Editing a nanobody against a putative quinol monooxygenase

The target is a putative quinol monooxygenase from Shimia, possibly one domain of it: MRETVVVSFSTDERDADHVASALKTLAARARNMPGCVSYAATTVEDDPSEFHIRQKWDNATSWTEYLNSEAHFDFQIAVFGMLSDLTISKQAPLRSSRTLCLALAS

The starting nanobody, numbered sequentially like the target: QVQLQESGGGLVQAGDSLRLSCAASGRTFSIVVMGWFRQAPGKEREFVAGILWSSGRTHYADFVKGRFTISRDNVKNTVYLQMNSLKPEDTAVYYCAAEVEVDGGGSSTLVLYWGQGTQVTVSS

A model of the two together, with the target as the first chain:
């Protein structure tokens, strides 16, 4: 029931420092929120304008509460209009072979 | 495919008021943030005001504090900018912007859309 979420986006080079600063603040606040297992923000190697955020939350409810938090709202406003190609992907663990075989046999 | 349609720009005198509107339309989208930017001749585009769609929480650039008010109509997917006590320095093209969520099956994408802009000219 844990949620693993990856957010990816890019910025214009002139906005990269501002976005990185806002994201550092968001990450610090998120790590202190109920249900946050981990929160890691990085840039792509040798490209400081392309960002990836790996998040783990105890459950979907905790992630939803984060999305509605003041920390998340402050970030959204601070970087409004600066992000492009933003995707939000929920990740699932690889399913076991036994579980997959049972699903196919049904 | 979301379209943003701005209206309400024009030529006014210093001290006058104007109200800008921007309506979002299209298939299957959820607004996350909408707001306004402006670009004066020879300057870079700058943030004016934004509103978070779910909460209604607003934010303003320091230069417009107290003179401009952003609001929304959830039913019409429309954002408004009430601009009071206009100054010649407010002369610019005003752009509506919207960040919308578009669901893609196992993931979602946040797409930034821009309007075509509406000219606001404030004469002394």
């Amino acid at each position: 029931m844990r949620e693993t979420v990856v957010v990816s986006f890019s910025t214009d080079e002139r906005d990269a420092d501002h976005v990185a600063s806002a994201l550092k603040t968001l990450a610090a606040r998120a790590r202190n929120m109920p249900g946050c297992v981990s929160y890691a923000a990085t840039t792509v190697e040798d490209d400081p304008s392309e960002f990836h955020i790996r998040q783990k939350w105890d459950n979907a409810t905790s992630w939803t509460e984060y999305l509605n938090s003041e920390a998340h709202f402050d970030f959204q406003i601070a970087v409004f209009g600066m992000l492009s190609d933003l995707t939000i992907s929920k990740q699932a663990p690889l399913r076991s072979s036994r579980t997959l075989c049972l699903a196919l046999a049904s | 495919q979301v379209q943003l349609q701005e209206s309400g720009g024009g030529l006014v005198q210093a001290g006058d008021s104007l109200r800008l509107s921007c309506a979002a339309s299209g298939r299957t989208f959820s607004i996350v943030v909408m707001g306004w930017f402006r670009q004066a001749p020879g300057k870079e585009r700058e943030f004016v005001a934004g509103i978070l769609w779910s909460s209604g929480r607003t934010h303003y650039a320091d230069f417009v504090k107290g003179r401009f008010t952003i609001s929304r109509d959830n039913v019409k997917n429309t954002v408004y900018l009430q601009m009071n006590s206009l100054k010649p320095e407010d002369t610019a093209v005003y752009y509506c912007a919207a960040e919308v969520e578009v669901d893609g099956g196992g993931s979602s994408t946040l797409v930034l859309y821009w309007g075509q802009g509406t000219q606001v000219t404030v004469s002394s």

All structures here are predictions, and each binding outcome is computed from them rather than measured.

The first candidate is H59V+L112I. In the starting binder, H59 in CDR2 rests against target I77, and L112 in CDR3 against target G81. The pair is predicted to be damaging. Both new side chains keep those partners, but binder R57 loses contact with target F73. Valine and isoleucine branch close to the backbone, so they may fit less well despite being hydrophobic.

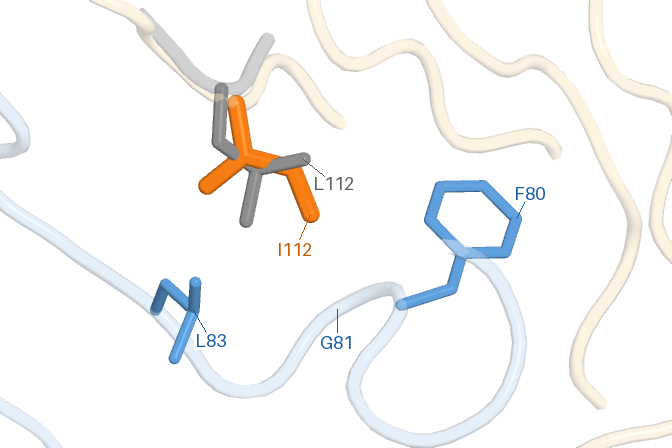
L112I near target F80, G81 and L83, with the old side chain in gray, the new one in orange and target residues in blue. Each close-up shows one of several predicted models, with close polar atoms joined by dashes; the text follows the consensus of the predictions, so the two can differ.

E99Y+L112H changes CDR3, where E99 lies against target F80 and hydrogen bonds to the backbone of G81, the residue L112 also touches. Predicted affinity decreases sharply. No reliable binding arrangement emerges. Adding rings around the same target loop may crowd it, though there are no contacts to confirm this.

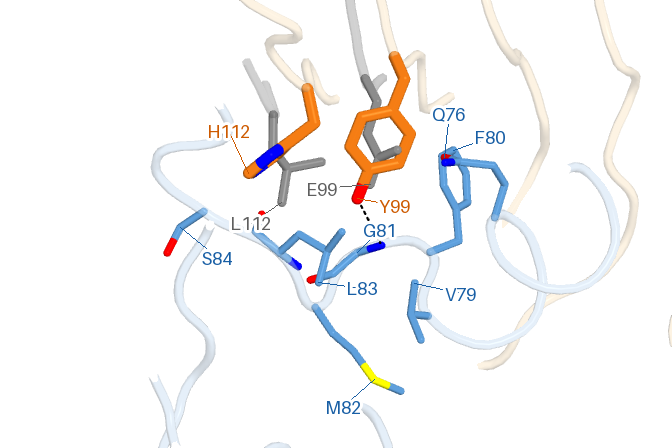
E99Y+L112H beside target Q76 and the stretch from V79 to S84.

In L52S+E99T, the CDR2 leucine being replaced covers F73, Q76 and I77 on a target helix, while E99 meets target F80 and G81. This candidate scores far below the working design, still the starting sequence. S52 retains only F73, T99 just grazes F80, and framework E44 loses its salt bridge to target R14. New contacts, including a hydrogen bond from binder S54 to target N68, apparently fail to compensate.

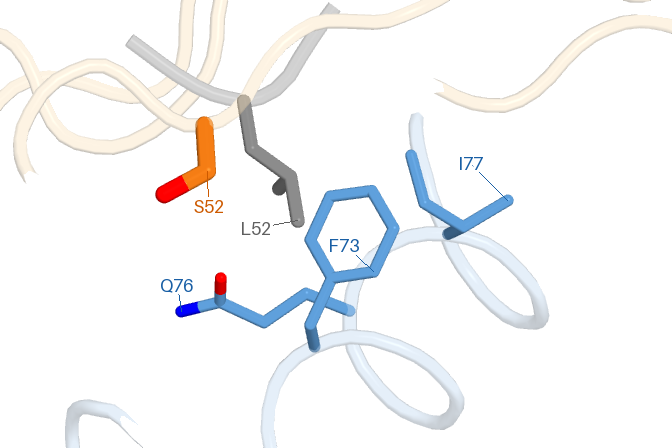
L52S with target F73, Q76 and I77.

Next comes V33L+G106D. V33 in CDR1 touches target F80, and G106 in CDR3 only brushes target K90. The combination is predicted to be advantageous and becomes the working design. L33 reaches Q76 as well as F80, and D106 forms a backbone-to-backbone hydrogen bond with K90. Binder F47 and H59 gain target I77 and F73 respectively, while L52 lets go of Q76 and E99 loses its bond to G81. Fuller coverage of the helix or the added backbone pairing could explain the gain.

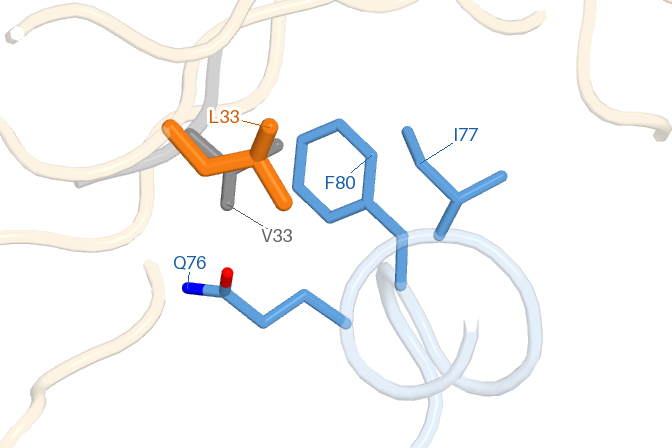
V33L with target Q76, I77 and F80.

L110S+L112Q replaces a pair of CDR3 leucines. L110 lies against target L86 and pairs with its backbone, and L112 sits on target G81. The result is predicted to be strongly deleterious. S110 preserves both interactions with L86, and Q112 hydrogen bonds to the target backbone at G81, M82 and L83, while binder E99 loses F80. Added hydrogen bonds need not help, since buried polar groups must first give up water. That cost may outweigh the new bonds here.

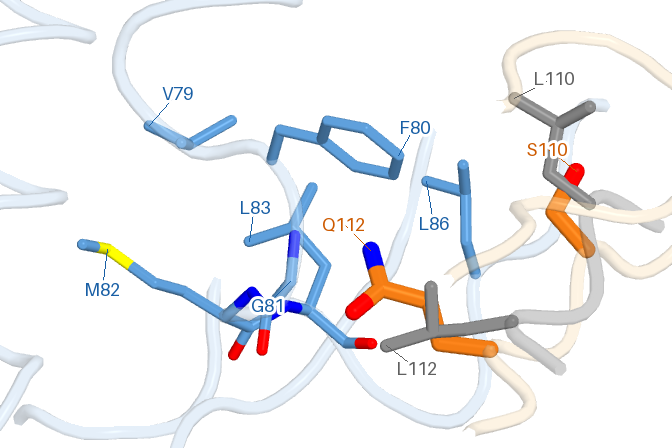
L110S+L112Q beside target V79 through L83 and L86.

With L33I+S107V, the edits fall on L33, which touches target Q76 and F80, and on S107 in CDR3, which touches target S89. These are predicted to be tolerated, with no real gain, so the working design stays. I33 keeps F80 but not Q76, and V107 keeps S89. Binder F47 and H59 give up their recently gained contacts, while others return, including the salt bridge from binder R57 to target D74. The exchanges may roughly cancel.

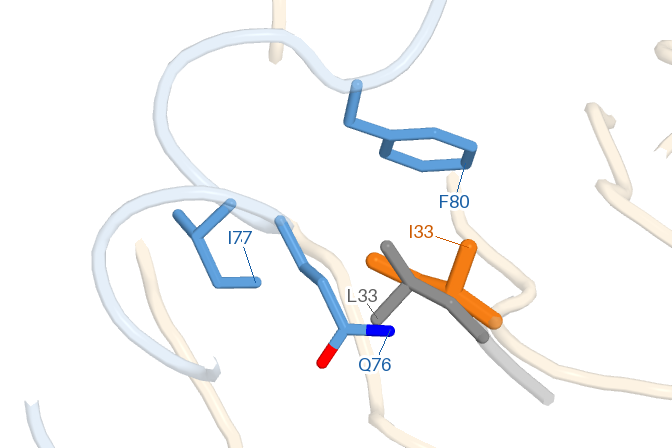
L33I with target Q76, I77 and F80.

L52V+S108P alters L52, now resting on target F73, and CDR3 residue S108, whose backbone hydrogen bonds to that of target I88. This is predicted to be very harmful. V52 still meets F73, but P108 only skims T87 and I88, and binder S107 comes away from S89. Proline has no amide hydrogen and restricts the backbone, so disrupted pairing with the target strand is a plausible cause, although the valine may contribute.

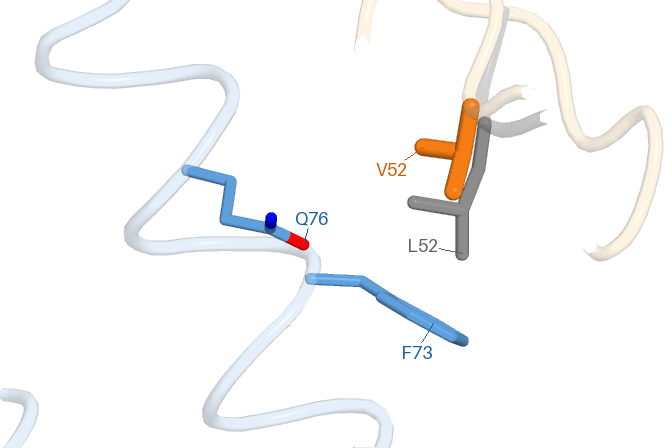
L52V with target F73 and Q76.

In G50Y+E99D, the CDR2 glycine starts out at the edge of contact with target I77, and E99 lies against target F80. Predicted affinity decreases greatly, and the complex cannot be modelled with confidence. A tyrosine may not fit where glycine left room for the target helix, but the effect of shortening E99 cannot be separated from this.

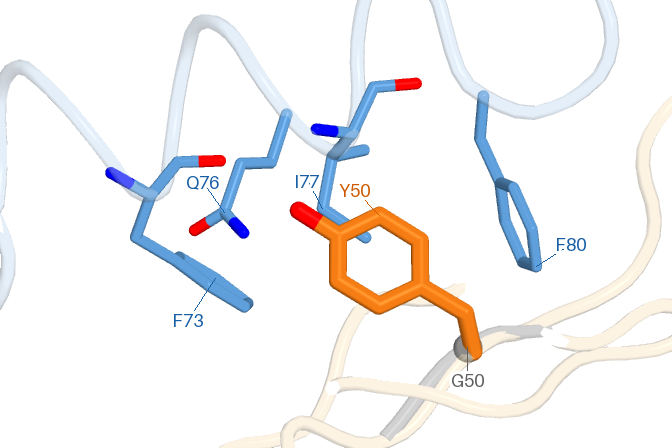
G50Y laid onto the earlier design's pose, with target F73, Q76, I77 and F80.

A97V+T109V edits A97, which touches target F80 from the base of CDR3, and T109, which lightly brushes target L86 and T87. The candidate scores well below the working design. Both valines keep the old contacts, yet binder F47 loses target I77 and H59 loses target F73. Extra bulk beside F80 may shift the helix, though those same losses accompanied a neutral result with L33I+S107V and cannot be the whole explanation.

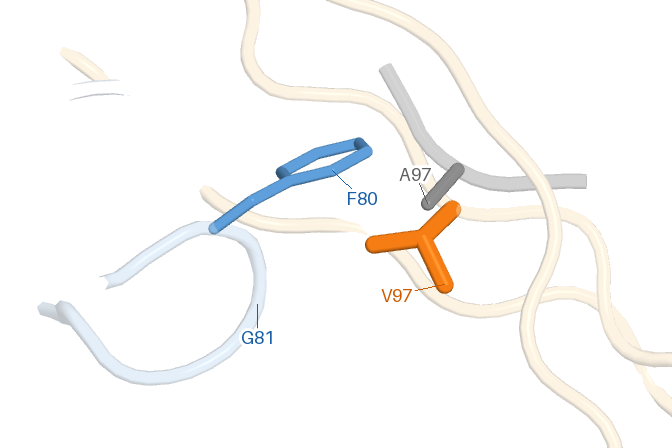
A97V with target F80 and G81.

R57W+A97W introduces tryptophans in place of CDR2 residue R57, which lies along target E70 and F73 and forms a salt bridge with E70, and of A97, next to target F80. The edits are predicted to be severely damaging. The model finds no dependable placement for the binder. Crowding near F80 and removal of a charge that complements the acidic end of the helix are both possible reasons.

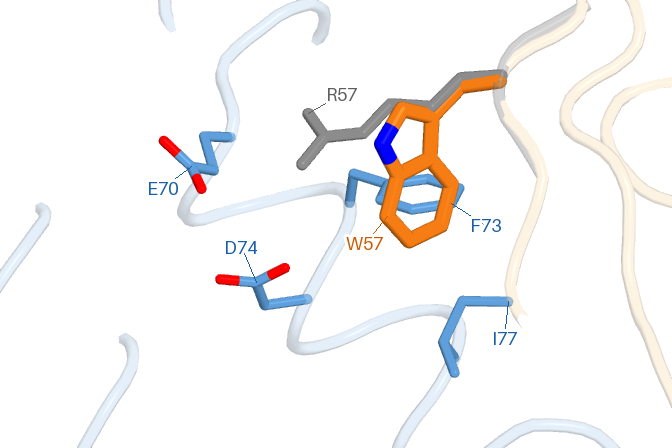
R57W laid onto the earlier design's pose, with target E70, F73, D74 and I77.

S107E+L110Q concerns the part of CDR3 beside the target strand, where S107 touches target S89 and L110 meets target L86 through both packing and backbone pairing. Predicted affinity increases, and both edits are carried forward. Q110 keeps the interactions with L86, while E107 makes only faint contact with I88 and S89. The contacts do not explain the gain, but they show that position 110 can be polar and still pair with the target.

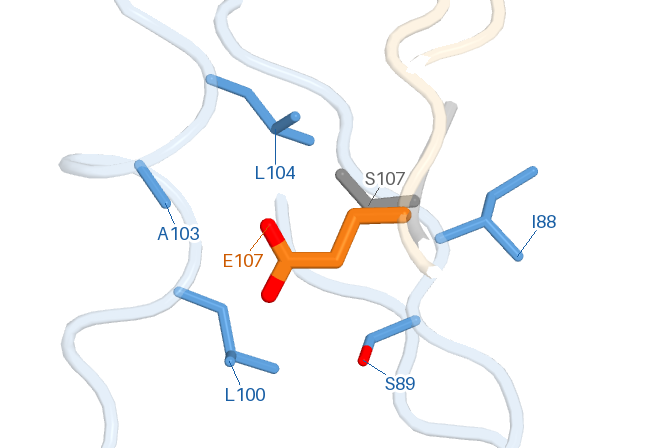
S107E with target I88, S89, L100, A103 and L104.

In R57N+S108M, the outgoing arginine touches target F73 and the outgoing serine pairs with the backbone of target I88. The changes are predicted to be deleterious. N57 and M108 preserve those interactions, but binder D106 loses its backbone bond to target K90. The larger methionine may disturb the loop, or the arginine's positive charge may be missed near target E70 and D74.

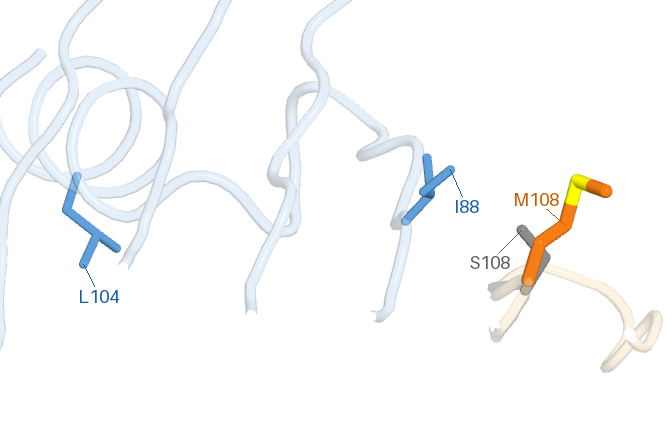
S108M with target I88 and L104.

D106H+Q110F replaces residues whose backbones pair with target K90 and L86, respectively. This is predicted to be neutral, and the working design is retained. H106 has no stable contact with the target, and binder E99 loses F80, while F110 keeps the L86 interactions and extends to I88. Added hydrophobic contact may offset the losses, and the K90 bond appears dispensable in this setting.

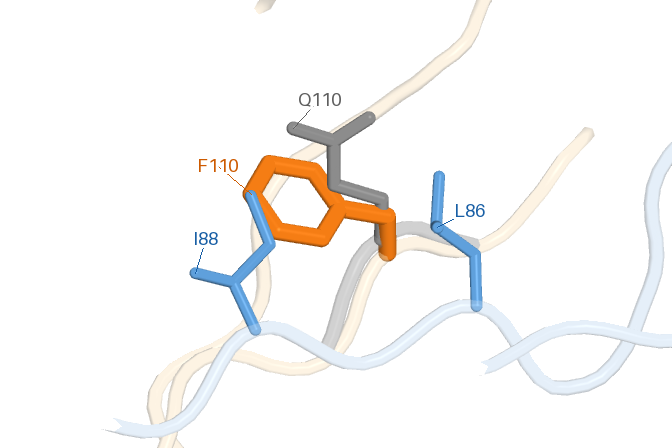
Q110F with target L86 and I88.

L52D+E99T revisits L52, against target F73, and E99, against target F80. The pair is predicted to be beneficial and enters the working design. D52 still touches F73, and T99 scarcely reaches F80. Binder S54 now hydrogen bonds to target N68, and R57 to the N68 backbone. Aspartate may help organize CDR2 for these bonds. However, L52S+E99T also gained the S54 bond and fared much worse. That comparison suggests the residue at 52 matters, but other positions have changed in between, so it does not isolate the aspartate.

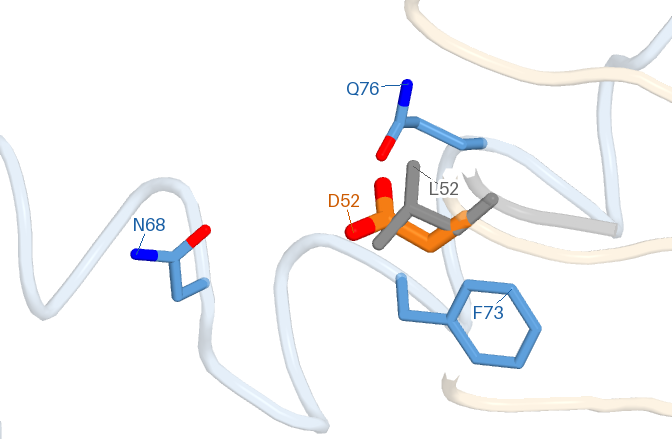
L52D with target N68, F73 and Q76.

V32L+H59L changes V32 in CDR1, which grazes target Q76, and H59, which touches target F73 and I77. Predicted affinity decreases substantially. L32 makes no lasting target contact, L59 keeps both partners, and binder L33 gains I77. The contacts offer little explanation, though histidine's flat, polar ring may suit position 59 better than an aliphatic side chain.

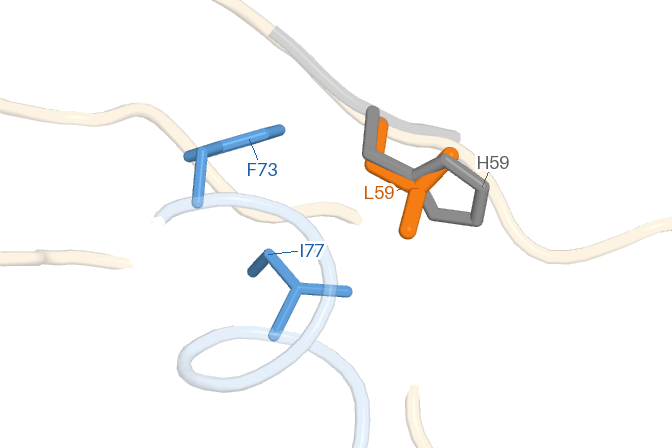
H59L with target F73 and I77.

For L33F+G105D, the starting points are L33, now touching target F73, Q76 and F80, and CDR3 residue G105, in slight contact with target K90. The candidate scores below the working design. F33 adds I77 and binder E107 gains T87, but D105 has no steady partner and D106 loses its K90 bond. The ring may be too bulky despite its wider reach, or the loop may need glycine's flexibility.

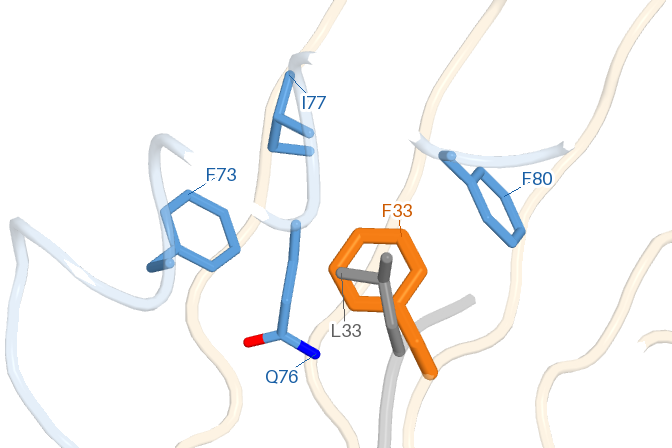
L33F with target F73, Q76, I77 and F80.

G50N+H59Y enlarges G50, marginally in contact with target F73 and I77, and H59, which rests against both. It is predicted to be highly damaging. N50 reaches F80, Y59 keeps the histidine's partners, and binder R57 forms a salt bridge with target E70, but framework F47 loses I77. The added volume may displace the helix, and asparagine brings a polar group against a hydrophobic surface.

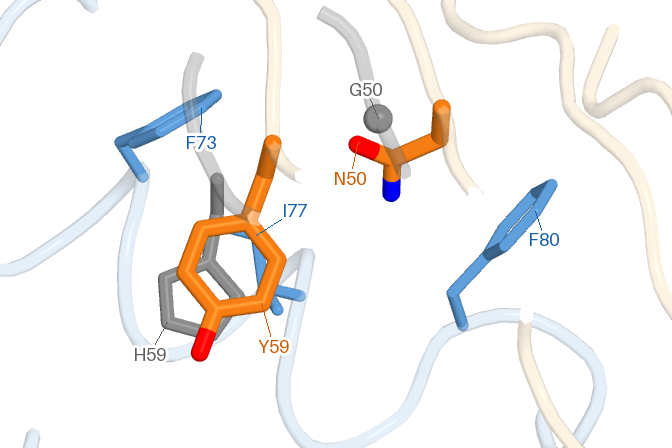
G50N+H59Y with target F73, I77 and F80.

G35R+A97L replaces small residues flanking target F80: G35 in CDR1 only just reaches it, and A97 touches it directly. The edits are predicted to be very harmful. No trustworthy complex is obtained. The larger side chains probably occupy space that F80 needs, in keeping with the other candidates that enlarge A97.

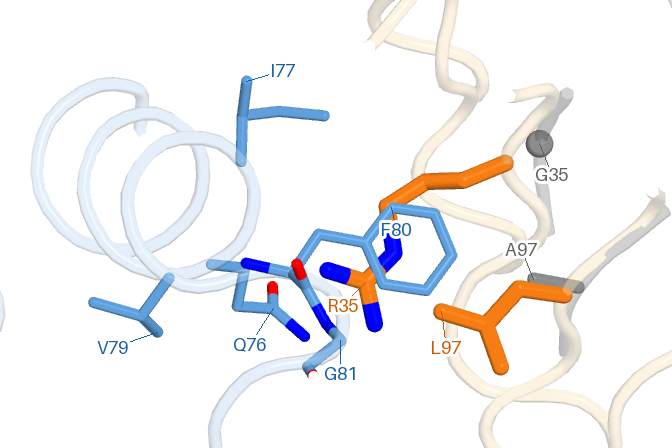
G35R+A97L laid onto the earlier design's pose, with target Q76, I77, V79, F80 and G81.

The best design overall is the one reached with L52D+E99T, carrying V33L+L52D+E99T+G106D+S107E+L110Q. It scores far above the start and has a confidently predicted interface.

Its sequence is: QVQLQESGGGLVQAGDSLRLSCAASGRTFSIVLMGWFRQAPGKEREFVAGIDWSSGRTHYADFVKGRFTISRDNVKNTVYLQMNSLKPEDTAVYYCAATVEVDGGDESTQVLYWGQGTQVTVSS

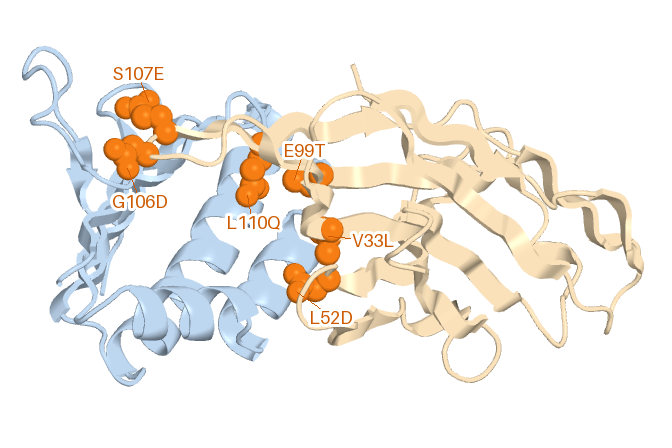
The whole final complex, with the target in pale blue, the binder in pale orange and side chains that differ from the start as orange spheres.

The predictions favor a binder that surrounds target F80 with hydrophobic side chains while leaving room for its ring. Binder L33, F37, F47, A97 and L112 provide that setting. A medium aliphatic residue suits position 33, and leucine remains preferred at 112. Every candidate that enlarges G35, G50 or A97 fares much worse, although all edits come in pairs, so individual effects remain inferences.

Along the target helix, the predictions favor keeping H59 against F73 and I77, and R57 beside E70 and F73. Aspartate at 52 together with threonine at 99 is favored, accompanied by hydrogen bonds from binder S54 and R57 to target N68.

Along target L86 to K90, the favored feature is backbone pairing, chiefly through binder positions 108 and 110, with 106 extending it. Side chains are freer here: 110 accepts glutamine or phenylalanine, and 107 accepts valine or glutamate, which hydrogen bonds to target S89 in the final model. The predictions argue against proline at 108, extra bulk around F80, and trading L112 for a polar residue merely to add hydrogen bonds.